The target is an N-acetyltransferase from the Bacteroidota/Chlorobiota group.

Target sequence: MIEQKKIELDFVVDALTNSIRNTISGDSFRTEVLRLTKNDLKQITKKNGWNFNWKTELENNIKEVYKLTIVGNPNIVQGLVSLTKNSDHVYMDLLENAPFNLGRNKLYEGVAGNLVAYACKISFQKGFEGYVSFTAKTQLIEHYQKSLNAINIGGQLMIINTLSANTLIDKYFKNE

Starting nanobody, numbered sequentially along the chain: EVQLVESGGGLVQAGGSLRLSCVASGIEFGSMIPAWYRQPPGNERDWVATILRRVTYYADSVKGRFTVSRDNAKNTLYLQMNSLEPEDTATYYCWDKHRKIWGQGTLVTVSS

A model of the two together, with the target as the first chain:
Amino acid sequence: MIEQKKIELDFVVDALTNSIRNTISGDSFRTEVLRLTKNDLKQITKKNGWNFNWKTELENNIKEVYKLTIVGNPNIVQGLVSLTKNSDHVYMDLLENAPFNLGRNKLYEGVAGNLVAYACKISFQKGFEGYVSFTAKTQLIEHYQKSLNAINIGGQLMIINTLSANTLIDKYFKNE
Amino acid sequence: EVQLVESGGGLVQAGGSLRLSCVASGIEFGSMIPAWYRQPPGNERDWVATILRRVTYYADSVKGRFTVSRDNAKNTLYLQMNSLEPEDTATYYCWDKHRKIWGQGTLVTVSS
């Protein structure tokens, strides 16, 4: 069997804003989402605190890997998402905050929410009506129901439907 | 009112096949995200398969052996079960998340 086991996502949504906020200064910064490049992989290492192998994700030809950056600082990766476009919705394969955006001493908040909203944006752009699915760790199912209005549709499988995807797009991209 | 009625269960020898059906009434089937669950004797109800639009998802224990499908014109959800094992013995249910309703179930018994 060549079927790959789905990664159970465990990211935390801490804020739903149209930017990311520096937790020290309180300032908010506009973001942009760009395709991850091979050069970006130099900073995305286990030595630098990243827990997943993003080189493997980037080299998988069915996946699209995106980085979240602050406008004006495109070389500093704030977080990553890997997406697979199925025939009629987007599957979110993996999402990871940069190590400095984790825990109680995180530098920026709002990173994961921006990346999930971007997945929804891709779904709309492809004509998939905002549908995004993902596999959640069991203990985070309730968290995603509350923070993303995601719906559990069997086992650990979650979806963000059109209505919820529109809400996320409005929060993250409404002045575009 | 919404009703889900499963059929097609029965006794089958290991290695055999069965096709289950679930007919939905009182609802537009195309608005559902339909799923199959099963409850082995004396155990909790386990997820089996879900159709999200036209893409199918399966529990690891049934992947490659079971195929879920639907016919929206007939308001019917199907579960094709091949290479059946004694561990597949269970009451099989179809389910509608939005109305939190279950069908009556159809018993599948797999003998060795």
């Amino acid at each position: 069997m060549i079927e790959q086991k789905k990664i159970e996502l465990d990211f935390v949504v801490d804020a739903l804003t149209n930017s990311i906020r520096n937790t020290i200064s309180g300032d908010s910064f506009r973001t942009e989402v760009l395709r991850l490049t091979k050069n970006d992989l130099k900073q995305i290492t286990k030595k630098n605190g990243w827990n997943f192998n993003w080189k493997t994700e980037l080299e998988n030809n069915i996946k699209e890997v995106y980085k979240l950056t602050i406008v004006g600082n495109p070389n500093i990766v704030q977080g990553l998402v890997s997406l697979t476009k199925n025939s009629d919705h987007v599957y979110m394969d993996l999402l990871e905050n940069a190590p400095f955006n984790l825990g109680r001493n995180k530098l920026y908040e709002g990173v994961a929410g921006n990346l999930v909203a971007y997945a929804c944006k891709i779904s709309f752009q492809k004509g998939f009506e905002g549908y995004v699915s993902f596999t959640a760790k069991t203990q985070l199912i309730e968290h995603y129901q509350k923070s993303l209005n995601a719906i559990n549709i069997g086992g650990q499988l979650m979806i963000i439907n059109t209505l919820s995807a529109n809400t996320l797009i409005d929060k993250y991209f409404k002045n575009e | 009112e919404v009703q889900l009625v499963e059929s097609g269960g029965g006794l089958v020898q290991a290695g055999g096949s069965l096709r289950l059906s679930c007919v939905a009434s009182g609802i537009e089937f195309g608005s559902m995200i339909p799923a199959w669950y099963r409850q082995p004797p004396g155990n909790e109800r386990d997820w089996v398969a879900t159709i999200l639009r036209r893409v199918t998802y399966y529990a690891d224990s049934v992947k490659g052996r079971f195929t879920v499908s639907r016919d929206n014109a007939k308001n019917t959800l199907y579960l094709q079960m091949n290479s059946l094992e004694p561990e597949d013995t269970a009451t099989y249910y179809c389910w509608d998340k939005h109305r939190k309703i279950w069908g009556q179930g159809t018993l599948v018994t797999v003998s060795s």

All structures and binding effects described here are computed, not measured.

## Mutant 1: R53T

Q: In the binder's CDR2, R53 forms a salt bridge with target E129, hydrogen-bonds to the backbone of D88 and F128, and rests against D88 and Y131. What does R53T do?

A: It is predicted to weaken binding greatly, and the starting design remains the template. No reliable pose emerges. Short, neutral threonine probably cannot span these acidic loops.

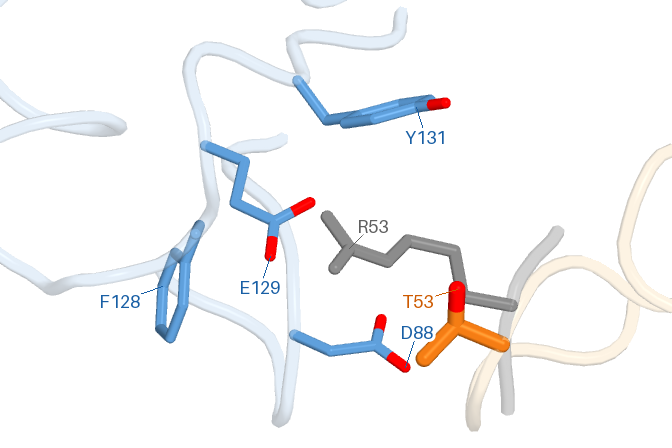
R53T laid onto the starting pose, with the old side chain gray, the new one orange, and target D88, F128, E129 and Y131 blue. In every panel, a dashed line is a polar contact in that particular model; a bond that most other predictions lack is treated as absent in the text.

## Mutant 2: K97H

Q: Binder K97, in CDR3, lies against target I151. How does K97H fare?

A: Predicted affinity increases, and this mutant becomes the template. H97 touches target I153 and hydrogen-bonds to the backbone of N152 and I153, so its compact ring seems suited to this strand. Binder R53 also trades its bond to F128 for a salt bridge with D88.

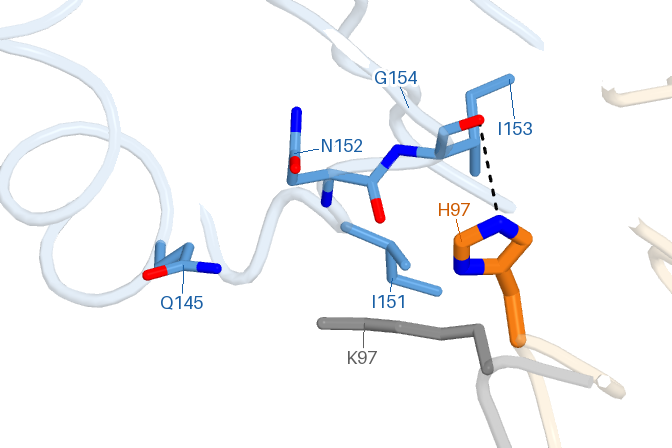
K97H with target Q145, I151, N152, I153 and G154.

## Mutant 3: R54H

Q: Binder R54, in CDR2, hydrogen-bonds through its backbone to target D88. What follows from R54H?

A: The mutation is predicted to be tolerated, with no clear gain, so the template stays. H54 adds a side-chain bond to D88 and keeps the backbone one, which may be what matters here.

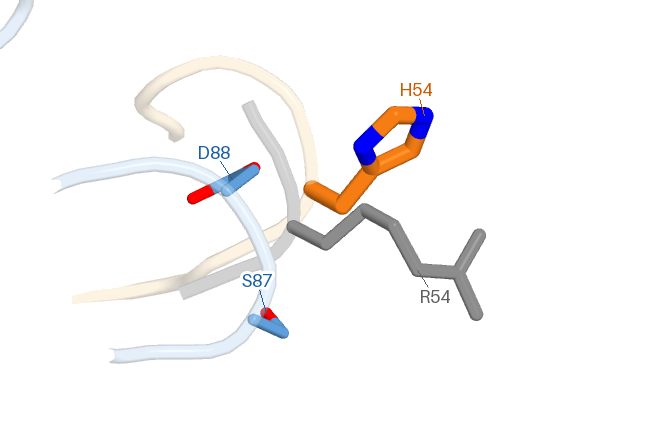
R54H with target S87 and D88.

## Mutant 4: T50A

Q: Binder T50, in CDR2, sits against target I153 and hydrogen-bonds to its backbone. What is the effect of T50A?

A: This mutant is expected to be a much weaker binder and is set aside. Its placement on the target is uncertain. Alanine lacks both the hydroxyl and the branch that probably hold threonine on I153.

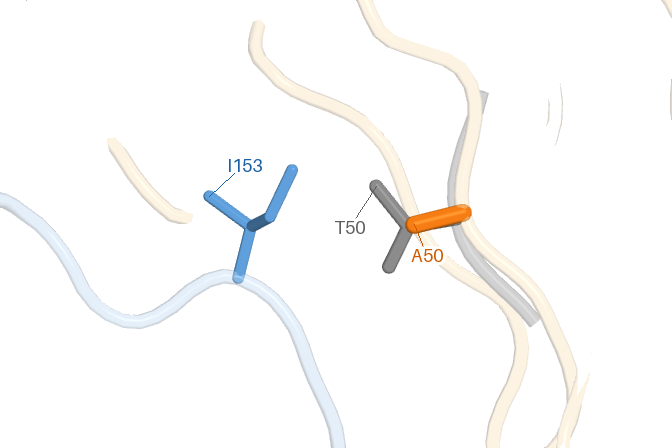
T50A with target I153.

## Mutant 5: Y57K

Q: Binder Y57, in CDR2, hydrogen-bonds to target H89 and contacts I153 and L157. How does Y57K compare?

A: It is predicted to be severely damaging and is dropped. No dependable pose is found. A flexible, charged chain is probably a poor partner for the two hydrophobic target residues.

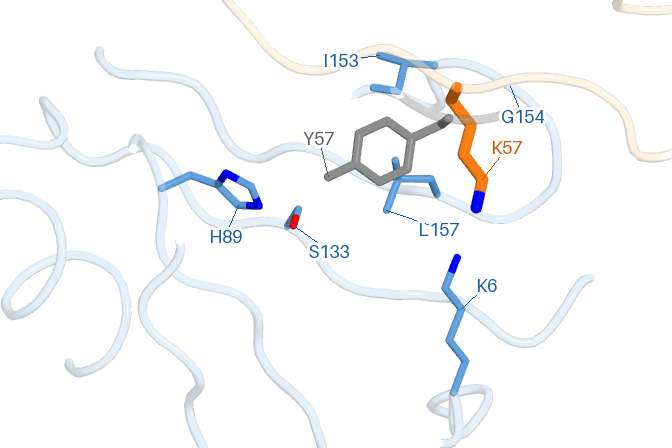
Y57K with target K6, H89, S133, I153, G154 and L157.

## Mutant 6: R53P

Q: In the template, binder R53 pairs with the charges of target D88 and E129, bonds to the D88 backbone and touches Y131. What happens with R53P?

A: Predicted affinity decreases sharply, so arginine stays. P53 makes no lasting contact, and binder L52 loses target Y131 and I153. Proline removes the charge and may also distort the loop.

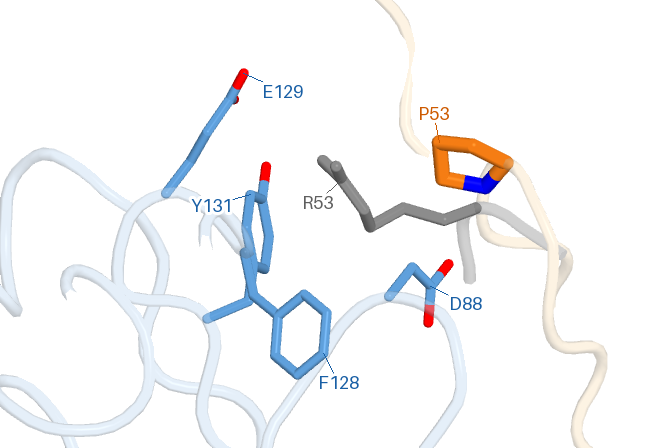
R53P with target D88, F128, E129 and Y131.

## Mutant 7: T50V

Q: T50V puts a methyl in place of the hydroxyl through which binder T50 bonds to the backbone of target I153. What is the result?

A: It is predicted to weaken binding, and threonine stays. V50 still leans on I153 but cannot form the hydrogen bond. Since alanine fares worse still, both shape and hydroxyl appear to contribute.

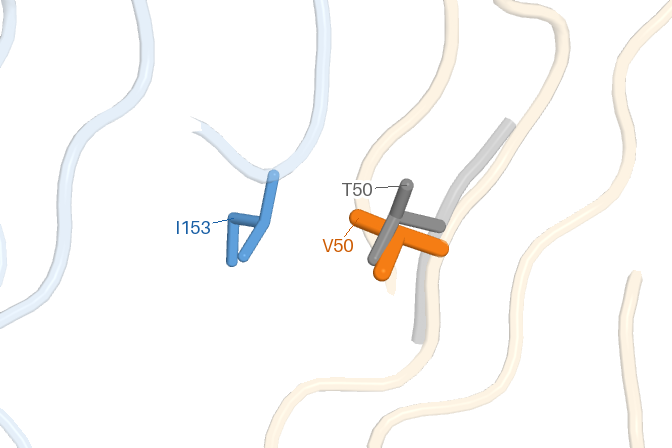
T50V with target I153.

## Mutant 8: R53E

Q: R53E reverses the charge of the binder residue that engages target D88, E129 and Y131. Where does that leave the design?

A: The mutation is predicted to be highly damaging and is not kept. E53 bonds to D88 through its own backbone but brings a negative charge close to that aspartate, while binder L52 loses target Y131 and I153. Repulsion probably compounds the loss of the salt bridges.

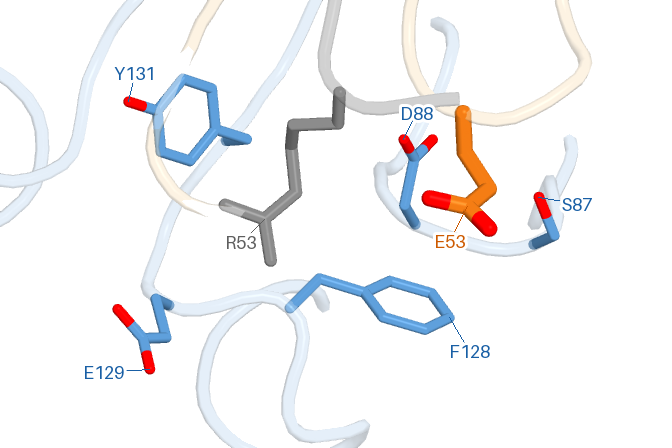
R53E with target S87, D88, F128, E129 and Y131.

## Mutant 9: Y57A

Q: Y57A removes the binder ring that meets target H89, I153 and L157. How does binding respond?

A: Predicted affinity decreases, leaving the template unchanged. A57 only grazes L157, and binder R53 loses its salt bridge to target D88. A methyl group seems too small to cover this patch.

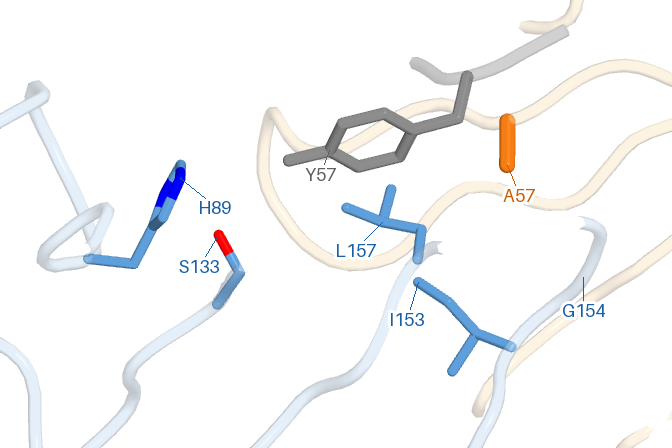
Y57A with target H89, S133, I153, G154 and L157.

## Mutant 10: Y57Q

Q: Binder Y57 offers a hydrogen bond to target H89 and a flat surface to I153 and L157. What does Y57Q bring?

A: The mutant is expected to be a far weaker binder and is discarded. Q57 reaches only L157, and binder R53 again loses its salt bridge to target D88. Glutamine, like lysine, does worse than alanine, suggesting that a flexible polar group costs more here than a gap.

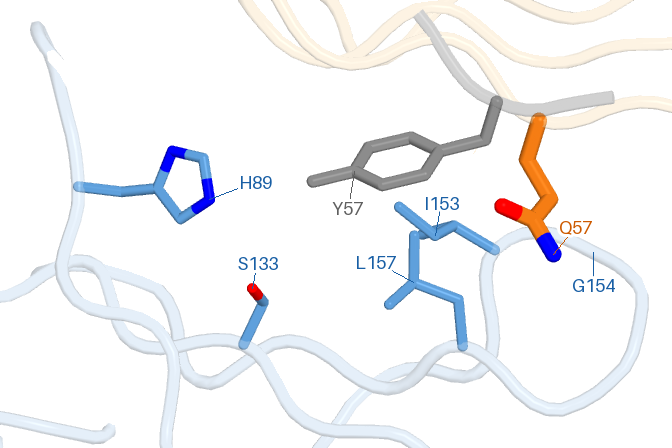
Y57Q with target H89, S133, I153, G154 and L157.

## Mutant 11: V55Q

Q: Binder V55, in CDR2, rests on target H89. What comes of V55Q?

A: It is predicted to strengthen binding and joins K97H in the template. Q55 hydrogen-bonds to target S87, so a longer polar side chain may suit this loop. That is an incomplete explanation, because binder R53 loses its salt bridge to D88, and binder Y57 loses H89 and I153.

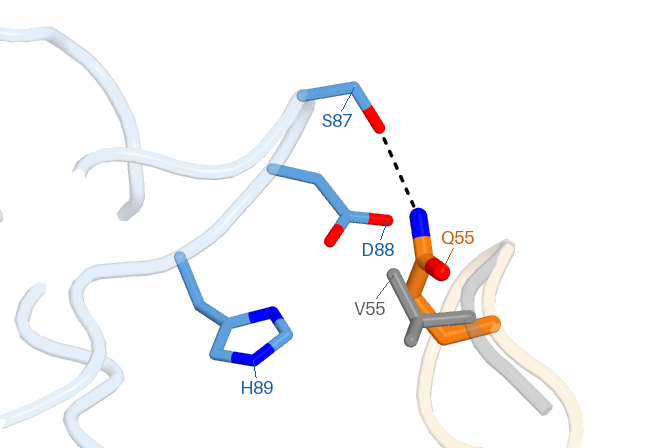
V55Q with target S87, D88 and H89.

## Mutant 12: H97R

Q: Binder H97 now touches target I151 and I153 and bonds to the backbone of N152. How does H97R perform?

A: It is predicted to weaken binding drastically, so histidine stays. The model cannot settle on a pose. Arginine and the original lysine both trail histidine, which suggests that long, positive side chains fit this strand poorly.

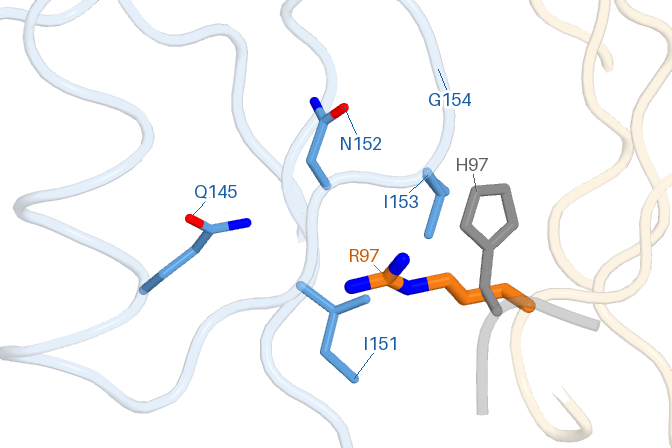
H97R with target Q145, I151, N152, I153 and G154.

## Mutant 13: Y57L

Q: In the current template, binder Y57 contacts just target L157. What does Y57L change?

A: Predicted affinity decreases, and tyrosine is retained. L57 touches both I153 and L157, though binder Q55 loses its bond to target S87. Hydrophobicity alone seems insufficient, and a flat ring may matter.

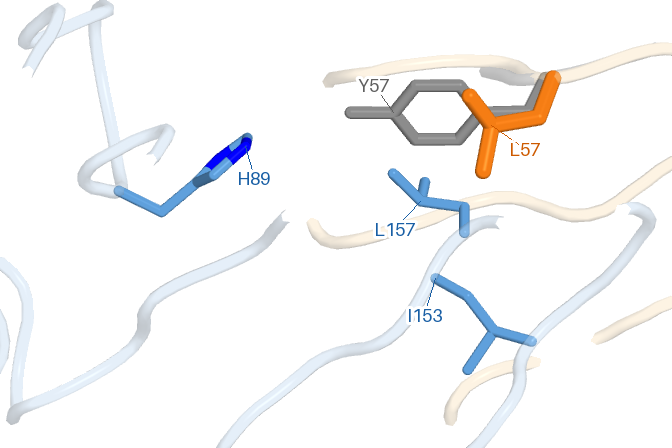
Y57L with target H89, I153 and L157.

## Mutant 14: L52V

Q: Binder L52, in CDR2, nestles among target H89, Y131, I153 and I159. What is the outcome of L52V?

A: This is expected to be a weaker binder and is not carried forward. V52 keeps the other contacts but no longer reaches H89, and binder H98 loses a hydrogen bond to target N161. The shorter side chain probably underfills the site.

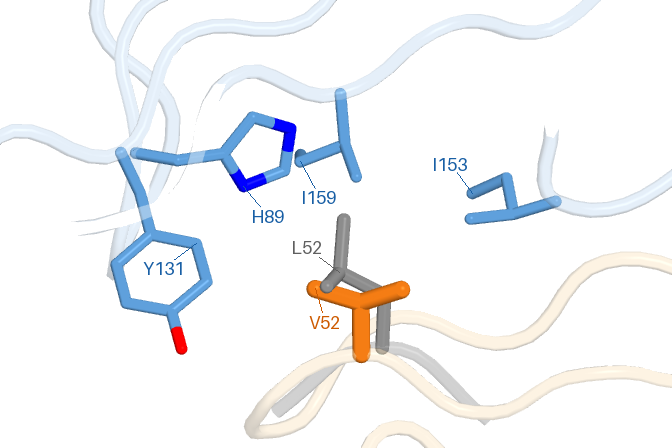
L52V with target H89, Y131, I153 and I159.

## Mutant 15: Y57F

Q: Y57F takes the hydroxyl off the binder ring that lies on target L157. What follows?

A: The mutation is predicted to be tolerated, with binding about level, so the template stands. F57 contacts target H89, I153 and L157. Only this aromatic replacement matches tyrosine, implying that the ring matters more than the hydroxyl.

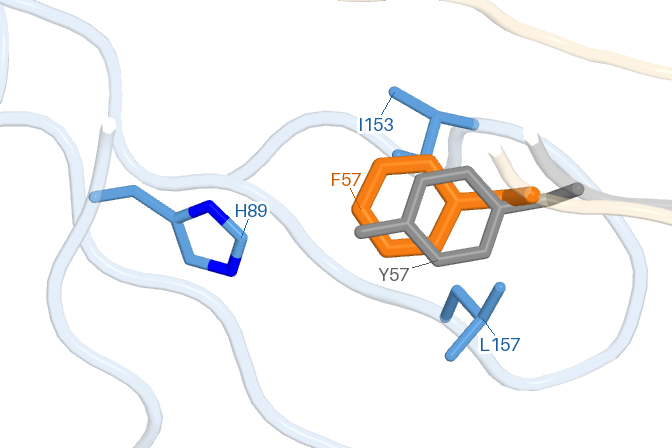
Y57F with target H89, I153 and L157.

## Mutant 16: L52F

Q: L52F places a ring where binder L52 meets target H89, Y131, I153 and I159. How does it fare?

A: It is predicted to be advantageous and enters the template. F52 touches the same residues, while binder R54 settles against target D88 and binder Q55 loses its bond to S87. The progression from valine through leucine to phenylalanine suggests that fuller filling of this largely hydrophobic site helps.

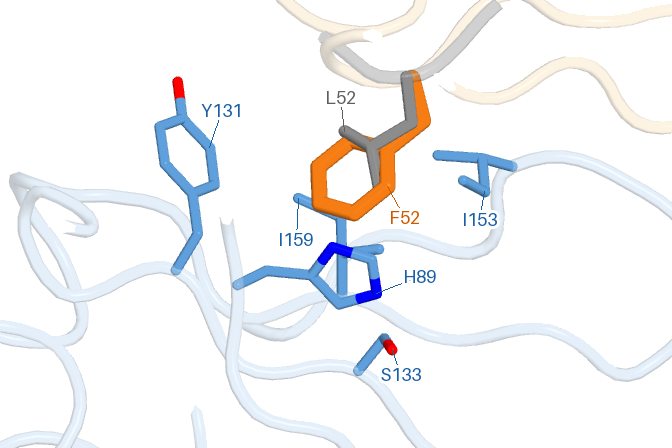
L52F with target H89, Y131, S133, I153 and I159.

## What the predictions favor

The best design carries K97H, V55Q and L52F. It has a confidently modelled interface and is expected to be a much stronger binder than the starting nanobody.

Final sequence: EVQLVESGGGLVQAGGSLRLSCVASGIEFGSMIPAWYRQPPGNERDWVATIFRRQTYYADSVKGRFTVSRDNAKNTLYLQMNSLEPEDTATYYCWDHHRKIWGQGTLVTVSS

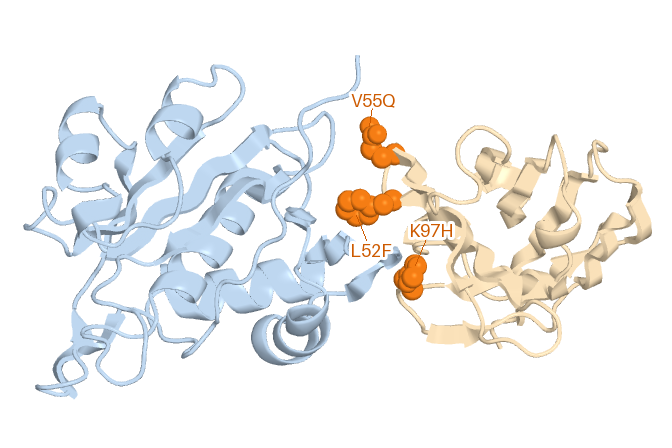
The final complex, with the target pale blue, the binder pale orange and the mutated side chains as orange spheres.

The predictions favor a binder that covers the hydrophobic surface around target I153 and hydrogen-bonds to the backbone there. That means a large aromatic at binder position 52, tyrosine or phenylalanine at 57, threonine at 50 and histidine at 97. Binder I33 and framework W47 also touch this region but are untested.

The acidic loops bearing target D88 and E129 favor arginine at binder position 53, while 54 accepts arginine or histidine. Glutamine is preferred over valine at 55, although its bond to target S87 is absent from the final model.

The choices to avoid are short or acidic residues at binder position 53, loss of the hydroxyl at 50, a smaller side chain at 52, long positive residues at 97, and non-aromatic residues at 57, especially polar ones.